The target was GCN5-related N-acetyltransferase 10 (GNAT10), a chloroplast protein from Arabidopsis thaliana.

Target sequence: CASTESLTSLTQNNAAEIELKYLVSQHGWDVRRLNRDDEDEIRRVSLVQAEAFHIPLALFDDFFFMFFQAEVLSALLYKLKNSPPDRYACLVAEQTSETETLSSSSVVGVVDVTAQTESSVLRYFPGVEEYLYVSGLAVSKSQRRKKMASTLLKACDVLCYLWGFKLLALRAYEDDAAARNLYSNAGYSVVETDPLWTSTWIGRKRRVLMSKRFS

The binder was an antibody Fv, with this starting sequence: VH: EVQLVESGGGLVQPGGSLRLSCAASGFTFSEYYIHWVRQAPGKGLEWVAYIDPDSGWTYYADSVKGRFTISADTSKNTAYLQMNSLRAEDTAVYYCAREWPNPEAFDIWGQGTLVTVSS VL: DIQMTQSPSSLSASVGDRVTITCRASQTIWTWLNWYQQKPGKAPKLLIYAASSLQSGVPSRFSGSRSGTDFTLTISSLQPEDFATYYCQQSWDTPYTFGQGTKVEIK

Here is the predicted structure of the unmutated complex.
């Protein structure tokens, strides 16, 4: 399993070895890149993402959920197909198995990491030309407080280092105290609150830009 | 109010056994990790073991692996450290500590219970 | 295992002094480092988490910083209640490990 020693080996040997199976393996959680050749895993990841971000409807919700999941799956497939491997990763968390002979992946957490150059972020960081954007952090409800989220965020730190970036950025909804605490406790700091108009159509008003910097 | 209270410390001979308890109150026990951290007289802090009370996942320092067993009873909001085959170097004040799942810091500590292993 | 090397092992200072304590990790731990204060006969108390984040209820004279694998705890103006032993602790990976401690004594 991947460990700090495995990370050291990757940085000493070659960036091409970034595809080792586990980026972080701690506390009973293994975090790795999504296997783009495993259709069942891709579908499972899209389900985890869809369940985390679905806004339930009072009527015909099962039908609309399946449609929403199909949109999430389509977006995921697009990013996997069209992004260079050192500029996009979908990270997945699964429970560590002591016996791995027949275990199929049981993905229960995910996060996307994307290299970006948006001026809406870069204007706050003179001298930084690109950053890694963390988005789509989703953890199954039964696993929210069991270090899965922090382990996923540690894996984001690992990727930031391996890809040579000095800045991680993300946005959390202003009124989502749990998410803001999660990120601030992982070392992210508030940079700015979004303008009022940017989130009106999903029912959320404003987001807070947060960043984590490595010097 | 959030509180951890250790009990069960005492004097024991080498090769003996002792069971420590860590009673928790004021927070949802199953949502946090519970750790044991010890401090030998005049020495620094040494991490011993942890348990996730919800899943039962445990991890041990090499110095105690195979001799100590950490467990938890969520119905009683209590964690336990069963210490077997005790050695003189196990002499320490044993603290239990609550760990936030994030940022992985020990934000609440008990007062500690002294274990003396004397030949 | 990740080793945490703390310096100095002790220091003497006067009230009002600026105090700096350094902790070095044997490998990259990114920002996953905590600082604790321990007074004689008491349990440790969390001061700083995530290298630089101040725990609730901790005075603003305490601060933490990171440069690579080197971490620094700074007390900008030492107060009488700050005479204690300070420990760094990495929270990157198990086994969690502590520095050996820095005792801050009155001059």
């Amino acid at each position: 399993c991947a460990s700090t020693e495995s990370l050291t080996s990757l940085t000493q040997n070659n960036a091409a070895e970034i595809e080792l199976k586990y980026l972080v393996s701690q506390h009973g959680w293994d975090v790795r890149r999504l296997n783009r050749d495993d259709e069942d895993e891709i579908r499972r990841v899209s389900l985890v993402q869809a369940e985390a971000f679905h806004i339930p409807l009072a009527l015909f919700d099962d039908f609309f959920f399946m449609f929403f999941q199909a949109e999430v799956l389509s977006a995921l497939l697009y990013k996997l197909k069209n992004s260079p491997p050192d500029r996009y990763a979908c990270l997945v968390a699964e429970q560590t198995s002591e016996t791995e002979t027949l275990s199929s992946s049981s993905v229960v957490g995910v996060v996307d990491v994307t290299a970006q150059t948006e001026s809406s972020v870069l204007r706050y960081f003179p001298g930084v030309e690109e950053y890694l954007y963390v988005s789509g952090l989703a953890v199954s409800k039964s696993q929210r407080r069991k270090k899965m989220a922090s382990t996923l965020l540690k894996a984001c730190d690992v990727l930031c280092y391996l890809w040579g970036f000095k800045l991680l950025a993300l946005r959390a909804y202003e009124d989502d105290a749990a998410a803001r605490n999660l990120y601030s406790n992982a070392g992210y700091s508030v940079v700015e609150t979004d303008p009022l108009w940017t989130s009106t159509w999903i029912g959320r008003k404003r987001r807070v830009l947060m960043s984590k910097r490595f010097s | 109010e959030v509180q951890l209270v250790e009990s069960g410390g005492g004097l024991v001979q080498p090769g003996g056994s002792l069971r420590l308890s860590c009673a928790a109150s004021g927070f949802t026990f199953s949502e946090y990790y519970i750790h044991w951290v010890r401090q030998a007289p005049g020495k620094g802090l040494e991490w011993v073991a942890y348990i996730d009370p919800d899943s039962g996942w445990t991890y041990y320092a090499d110095s105690v692996k195979g001799r100590f067993t950490i467990s938890a009873d969520t119905s009683k909001n209590t964690a336990y450290l069963q210490m077997n085959s005790l050695r003189a170097e196990d002499t320490a004040v044993y603290y239990c500590a609550r760990e936030w799942p994030n940022p992985e810091a020990f934000d609440i500590w008990g007062q500690g219970t002294l274990v003396t292993v004397s030949s | 295992d990740i080793q945490m090397t703390q310096s100095p092992s002790s220091l003497s200072a006067s009230v009002g002094d600026r105090v700096t304590i350094t902790c070095r990790a044997s490998q990259t731990i990114w920002t996953w480092l905590n600082w604790y204060q321990q007074k004689p006969g008491k349990a440790p108390k969390l001061l700083i988490y995530a290298a630089s984040s101040l725990q609730s209820g901790v005075p603003s004279r305490f601060s933490g910083s990171r440069s690579g694998t080197d971490f620094t705890l700074t007390i900008s103006s030492l107060q009488p209640e700050d005479f204690a032993t300070y420990y760094c602790q990495q929270s990157w990976d198990t086994p969690y490990t502590f520095g050996q401690g820095t005792k801050v004594e009155i001059k």

The site on the target included a positively charged loop from R144 to K147, a stretch from Q26 to G28, and helical surfaces bearing S150, K154, D157, V158, Y161, L182, N185 and A186, with K212 and F214 nearby. Residues were numbered sequentially along each chain, with no antibody numbering scheme applied. All structures and outcomes here were computed predictions about the interface, and none was measured.

The first mutant made two changes to the starting heavy chain, E to R at position 31 and D to W at position 54. E31 had formed a salt bridge with target R145, and D54 another with target K146. Computed binding went down sharply, and the antibody could not be placed reliably. Removing two acids and adding a positive charge beside a basic loop may have been unfavorable, though neither change was tested alone.

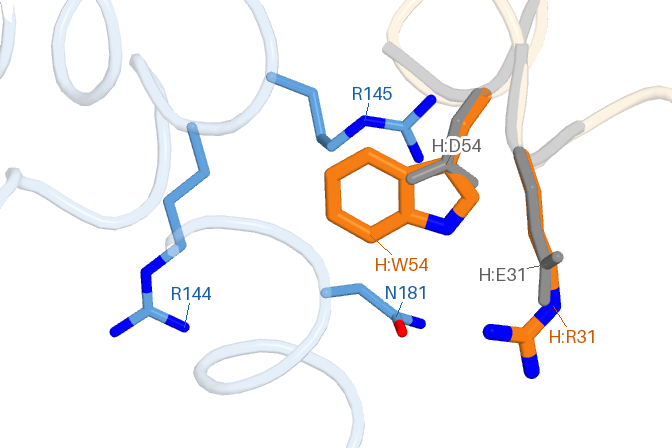
Heavy-chain E to R at position 31 and D to W at position 54, with the old binder overlaid on the new pose, old side chains in gray, new ones in orange, and target R144, R145 and N181 in blue. The close-ups each come from a single predicted structure, whose polar contacts are dashed; the description keeps to bonds found in a majority of the models.

The second mutant changed D to E at heavy-chain position 54, lengthening the acid that paired with target K146. Computed binding stayed about level, and the starting sequence remained the working design. E54 only grazed K146, while the backbone of heavy-chain S30 gained a hydrogen bond to that lysine. Gains and losses across the interface seemed to cancel.

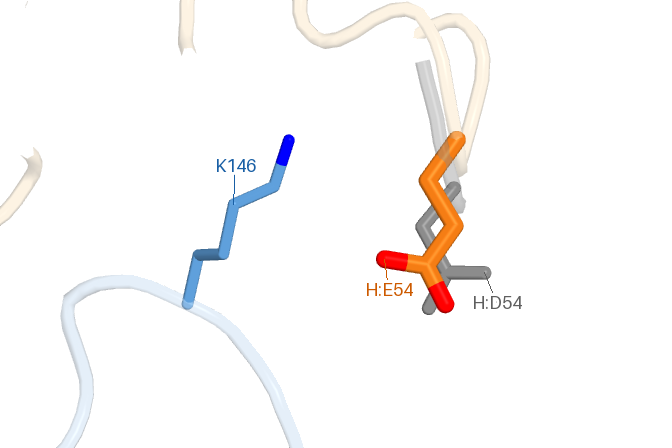
Heavy-chain D to E at position 54, with target K146.

The third mutant combined heavy-chain E to D at position 31 with W to Y at position 57. E31 had paired with target R145, and W57 had rested against target H27 and G28. This mutant came out ahead in the prediction and became the working design. D31 gave up the salt bridge and merely brushed target K146, whereas Y57 kept both contacts and hydrogen-bonded to the G28 backbone. Tyrosine's hydroxyl offered a plausible explanation, but the credit could not be divided between the changes.

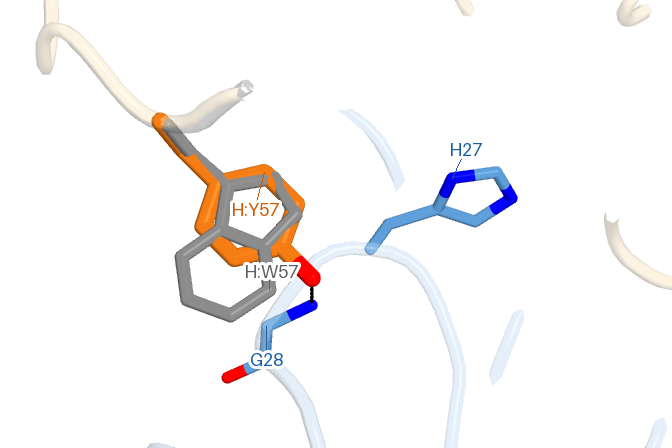
Heavy-chain W to Y at position 57, with target H27 and G28.

Next came D to Q at heavy-chain position 52, together with W to R at light-chain position 30. D52 had formed a salt bridge with target K146, and W30 had lain across target D157, V158, Y161 and F214. The pair was predicted to diminish binding greatly, and no dependable bound structure emerged. Neutralizing the acid, placing a long charged side chain on a partly nonpolar patch, or both could have been responsible.

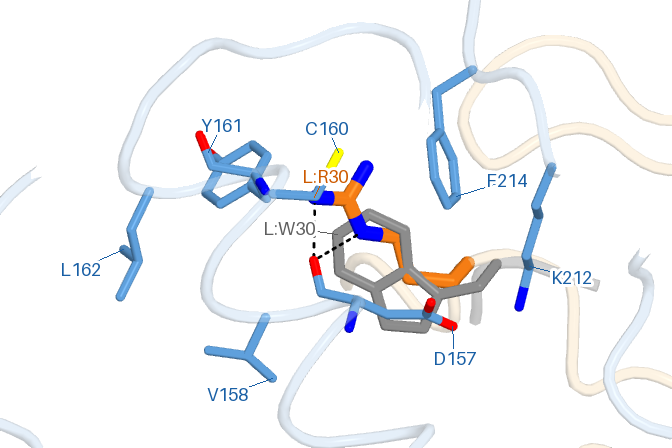
Light-chain W to R at position 30, with target D157, V158, Y161, K212 and F214.

The fifth mutant changed Y to W at heavy-chain position 57 and A to L at light-chain position 50. Y57 had contacted target H27 and G28, and A50 had sat against target N185. The mutant came out far behind in the prediction, with its position on the target uncertain. Leucine might have crowded N185, and tryptophan lacked the hydroxyl, but there were no trustworthy contacts to check either idea.

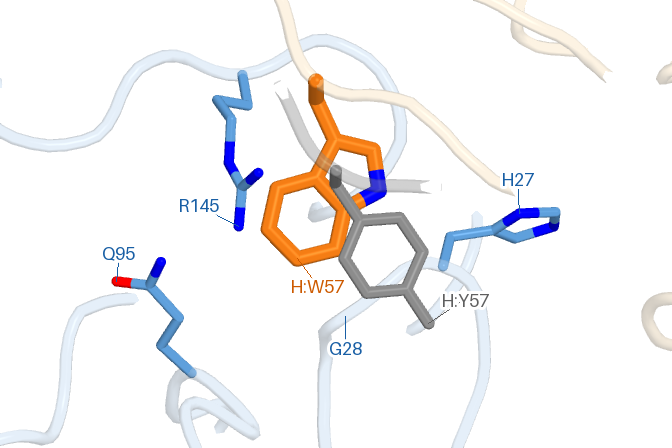
Heavy-chain Y to W at position 57, with target H27, G28, Q95 and R145.

The sixth mutant paired the same Y to W at heavy-chain position 57, beside target H27 and G28, with Y to D at light-chain position 49. That framework tyrosine had leaned on target N185. Computed binding fell steeply, and the complex could not be modelled with confidence. Exchanging a broad ring for a short acid possibly removed useful packing, although its effect was not isolated.

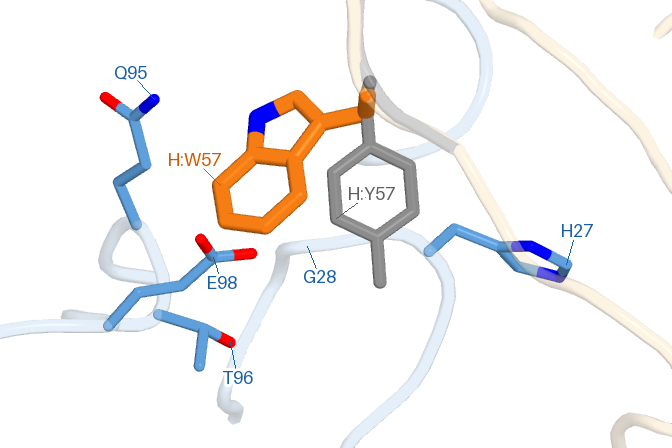
Heavy-chain Y to W at position 57, with target H27, G28, Q95, T96 and E98.

The seventh mutant joined heavy-chain D to N at position 31 with Y to W at position 57. D31 had scarcely reached target K146, while Y57 had held its hydrogen bond to target G28. A large drop in computed binding followed, again without a reliable structure. Three poor predictions sharing W57 suggested that tyrosine was preferable there. However, the starting design had accommodated W57, so the size of these losses remained unexplained.

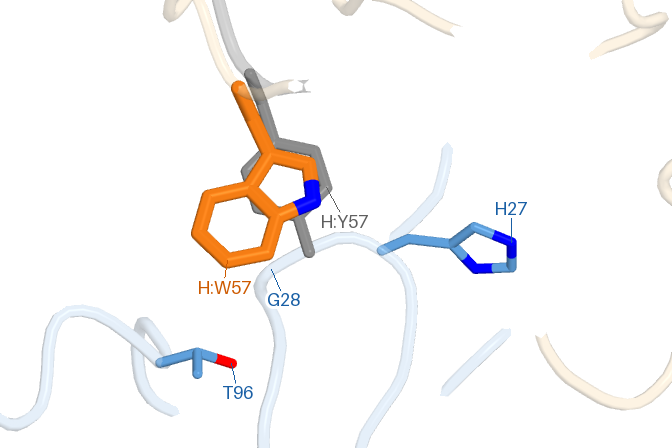
Heavy-chain Y to W at position 57, with target H27, G28 and T96.

The eighth mutant changed N to L at heavy-chain position 102, in CDR-H3, and D to M at light-chain position 93. In the working design, N102 had touched target L182, and D93 had hydrogen-bonded to target Q26. The changes were predicted to boost binding, and both were carried forward. L102 nestled among target S150, L182, N185 and A186, with a hydrogen bond from its backbone to N185, while M93 hardly met Q26. Leucine probably suited this partly nonpolar surface, though a contribution from methionine could not be excluded.

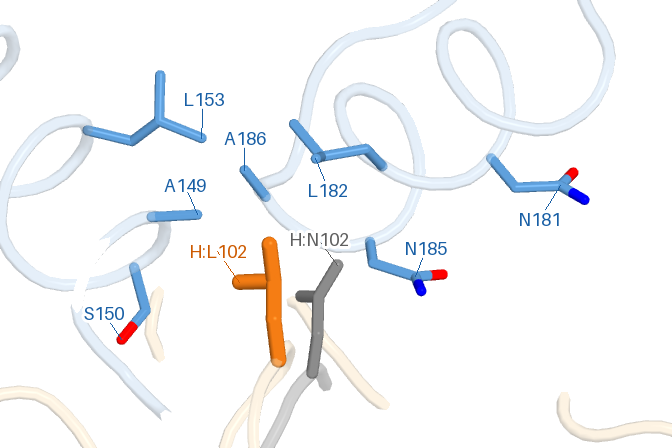
Heavy-chain N to L at position 102, with target S150, L182, N185 and A186.

Next door, P to Y at heavy-chain position 101 replaced a proline that had rested on target K147. Computed binding went down. Y101 contacted target R144, R145 and K147 and hydrogen-bonded to the R144 backbone, but heavy-chain E104 lost its salt bridge to K147, and heavy-chain L102 lost touch with target A186. The larger residue apparently made its contacts at its neighbors' expense, perhaps because proline had helped shape the loop.

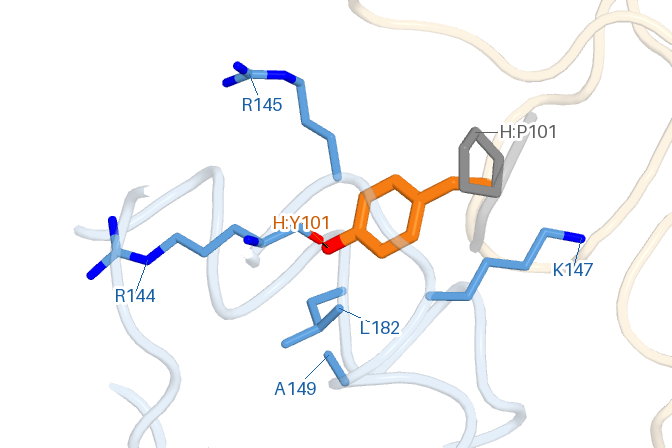
Heavy-chain P to Y at position 101, with target R144, R145 and K147.

The tenth mutant changed W to G at light-chain position 30, in CDR-L1. The tryptophan had covered target D157, V158, Y161 and F214 and hydrogen-bonded to the D157 backbone. The prediction was essentially unchanged, so the working design kept W30. Glycine made only glancing contact with F214, while heavy-chain Y33 and D52 gained polar contacts with target R144. Either those compensated, or the large ring had contributed less than its size suggested.

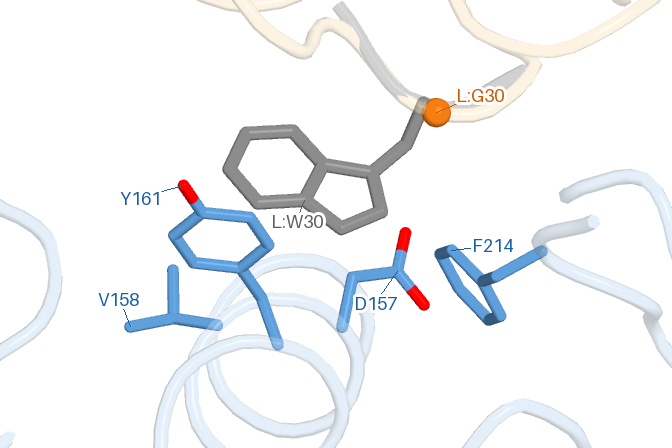
Light-chain W to G at position 30, with target D157, V158, Y161 and F214.

The eleventh mutant changed W to S at light-chain position 30, removing the same ring from the patch around target Y161. Computed binding went up by a wide margin, and this became the working design. Serine hydrogen-bonded to target D157 and K212, and through its backbone to Y161. Nearby, light-chain T28 also gained packing and a hydrogen bond with Y161. Since glycine had brought no gain, the likely advantage was a small hydroxyl-bearing side chain that could engage the polar groups here.

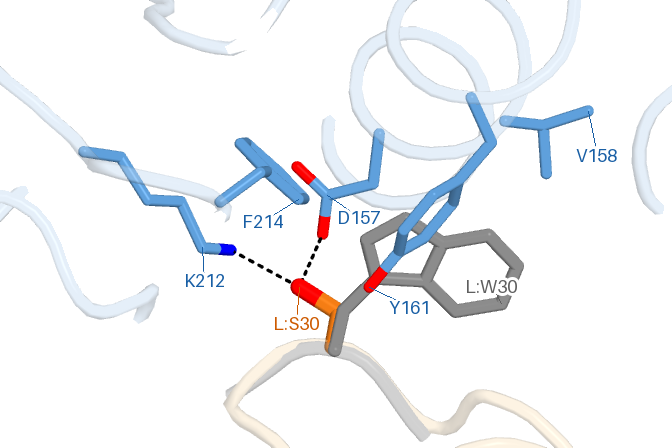
Light-chain W to S at position 30, with target D157, V158, Y161, K212 and F214.

The twelfth mutant changed P to H at heavy-chain position 103, where proline had lain against target N185. It came out behind in the prediction. Histidine still touched N185, but neighboring L102 lost its contacts with target S150 and A186 and its backbone hydrogen bond to N185. Proline's rigidity had probably helped keep that leucine seated.

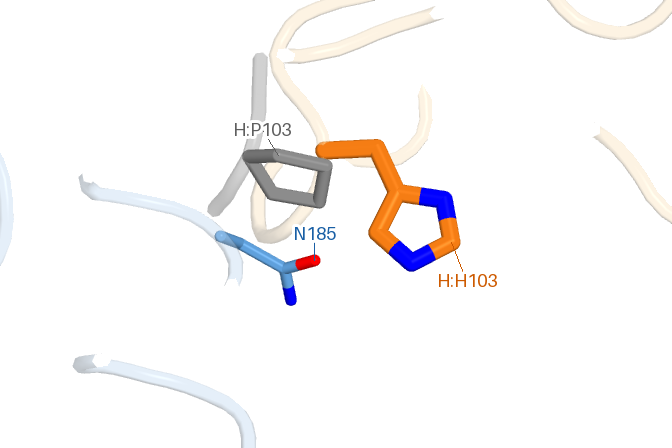
Heavy-chain P to H at position 103, with target N185.

The thirteenth mutant changed D to W at heavy-chain position 31, where the acid had only skimmed target K146. Computed binding held roughly steady, and D31 was retained. Tryptophan settled against target R145, but heavy-chain S30 and Y33 lost contacts with K146. The exchange appeared even, suggesting that this position did not require a negative charge.

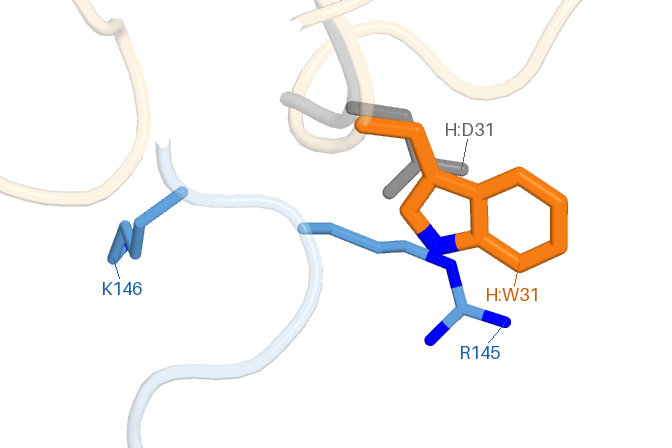
Heavy-chain D to W at position 31, with target R145 and K146.

The fourteenth mutant combined heavy-chain S to Q at position 30 with L to K at position 102. The S30 backbone had hydrogen-bonded to target K146, and L102 had contacted target S150, L182, N185 and A186. The combination was predicted to diminish binding severely. The antibody shifted, leaving Q30 with little hold on K146 and K102 touching only N185, and heavy-chain E104 lost its bonds to target K147 and S150. A charged lysine plausibly fitted poorly where leucine had packed, although the two changes were not separated.

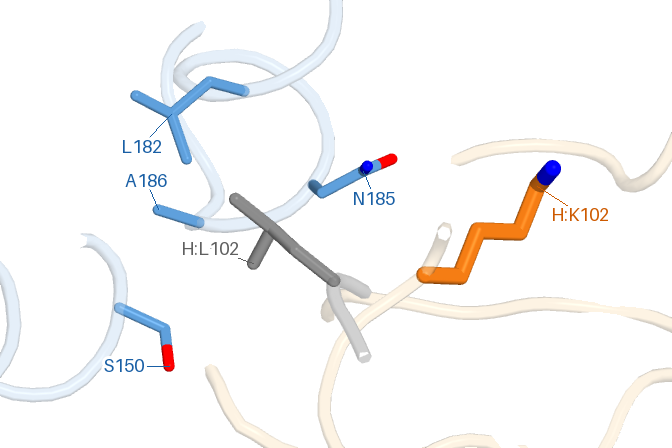
Heavy-chain L to K at position 102, with target S150, L182, N185 and A186.

The best design overall was the eleventh mutant, far ahead of the start in the prediction. It carried heavy-chain D31, Y57 and L102 and light-chain S30 and M93.

Final sequence: VH: EVQLVESGGGLVQPGGSLRLSCAASGFTFSDYYIHWVRQAPGKGLEWVAYIDPDSGYTYYADSVKGRFTISADTSKNTAYLQMNSLRAEDTAVYYCAREWPLPEAFDIWGQGTLVTVSS VL: DIQMTQSPSSLSASVGDRVTITCRASQTISTWLNWYQQKPGKAPKLLIYAASSLQSGVPSRFSGSRSGTDFTLTISSLQPEDFATYYCQQSWMTPYTFGQGTKVEIK

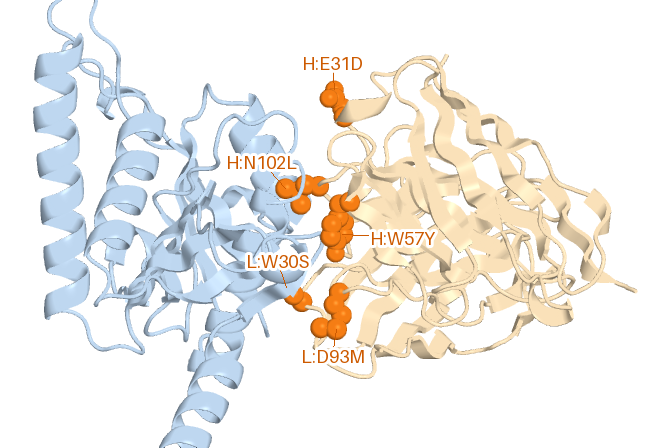
The whole final complex, with the target in pale blue, the binder in pale orange, and side chains that differed from the start as orange spheres.

The predictions favored a binder that met the target's positive charges with acids: heavy-chain D52 and D54 faced target K146 and R144, E99 faced K147, and E104 bridged K147 and K154. Aromatic residues supplied packing, with heavy-chain Y50 and Y57 at target H27, light-chain W32 and W92 around target K154, and light-chain Y49 at target N185. The clearest single preference was a small polar serine at light-chain position 30, within reach of target D157, Y161 and K212. Paired changes also pointed to nonpolar leucine at heavy-chain position 102 and tyrosine at 57, while heavy-chain position 31 tolerated either an acid or tryptophan. The predictions argued against replacing the heavy-chain prolines at 101 and 103 with bulky rings and, less certainly, against positive charges at heavy-chain positions 31 and 102 or light-chain position 30.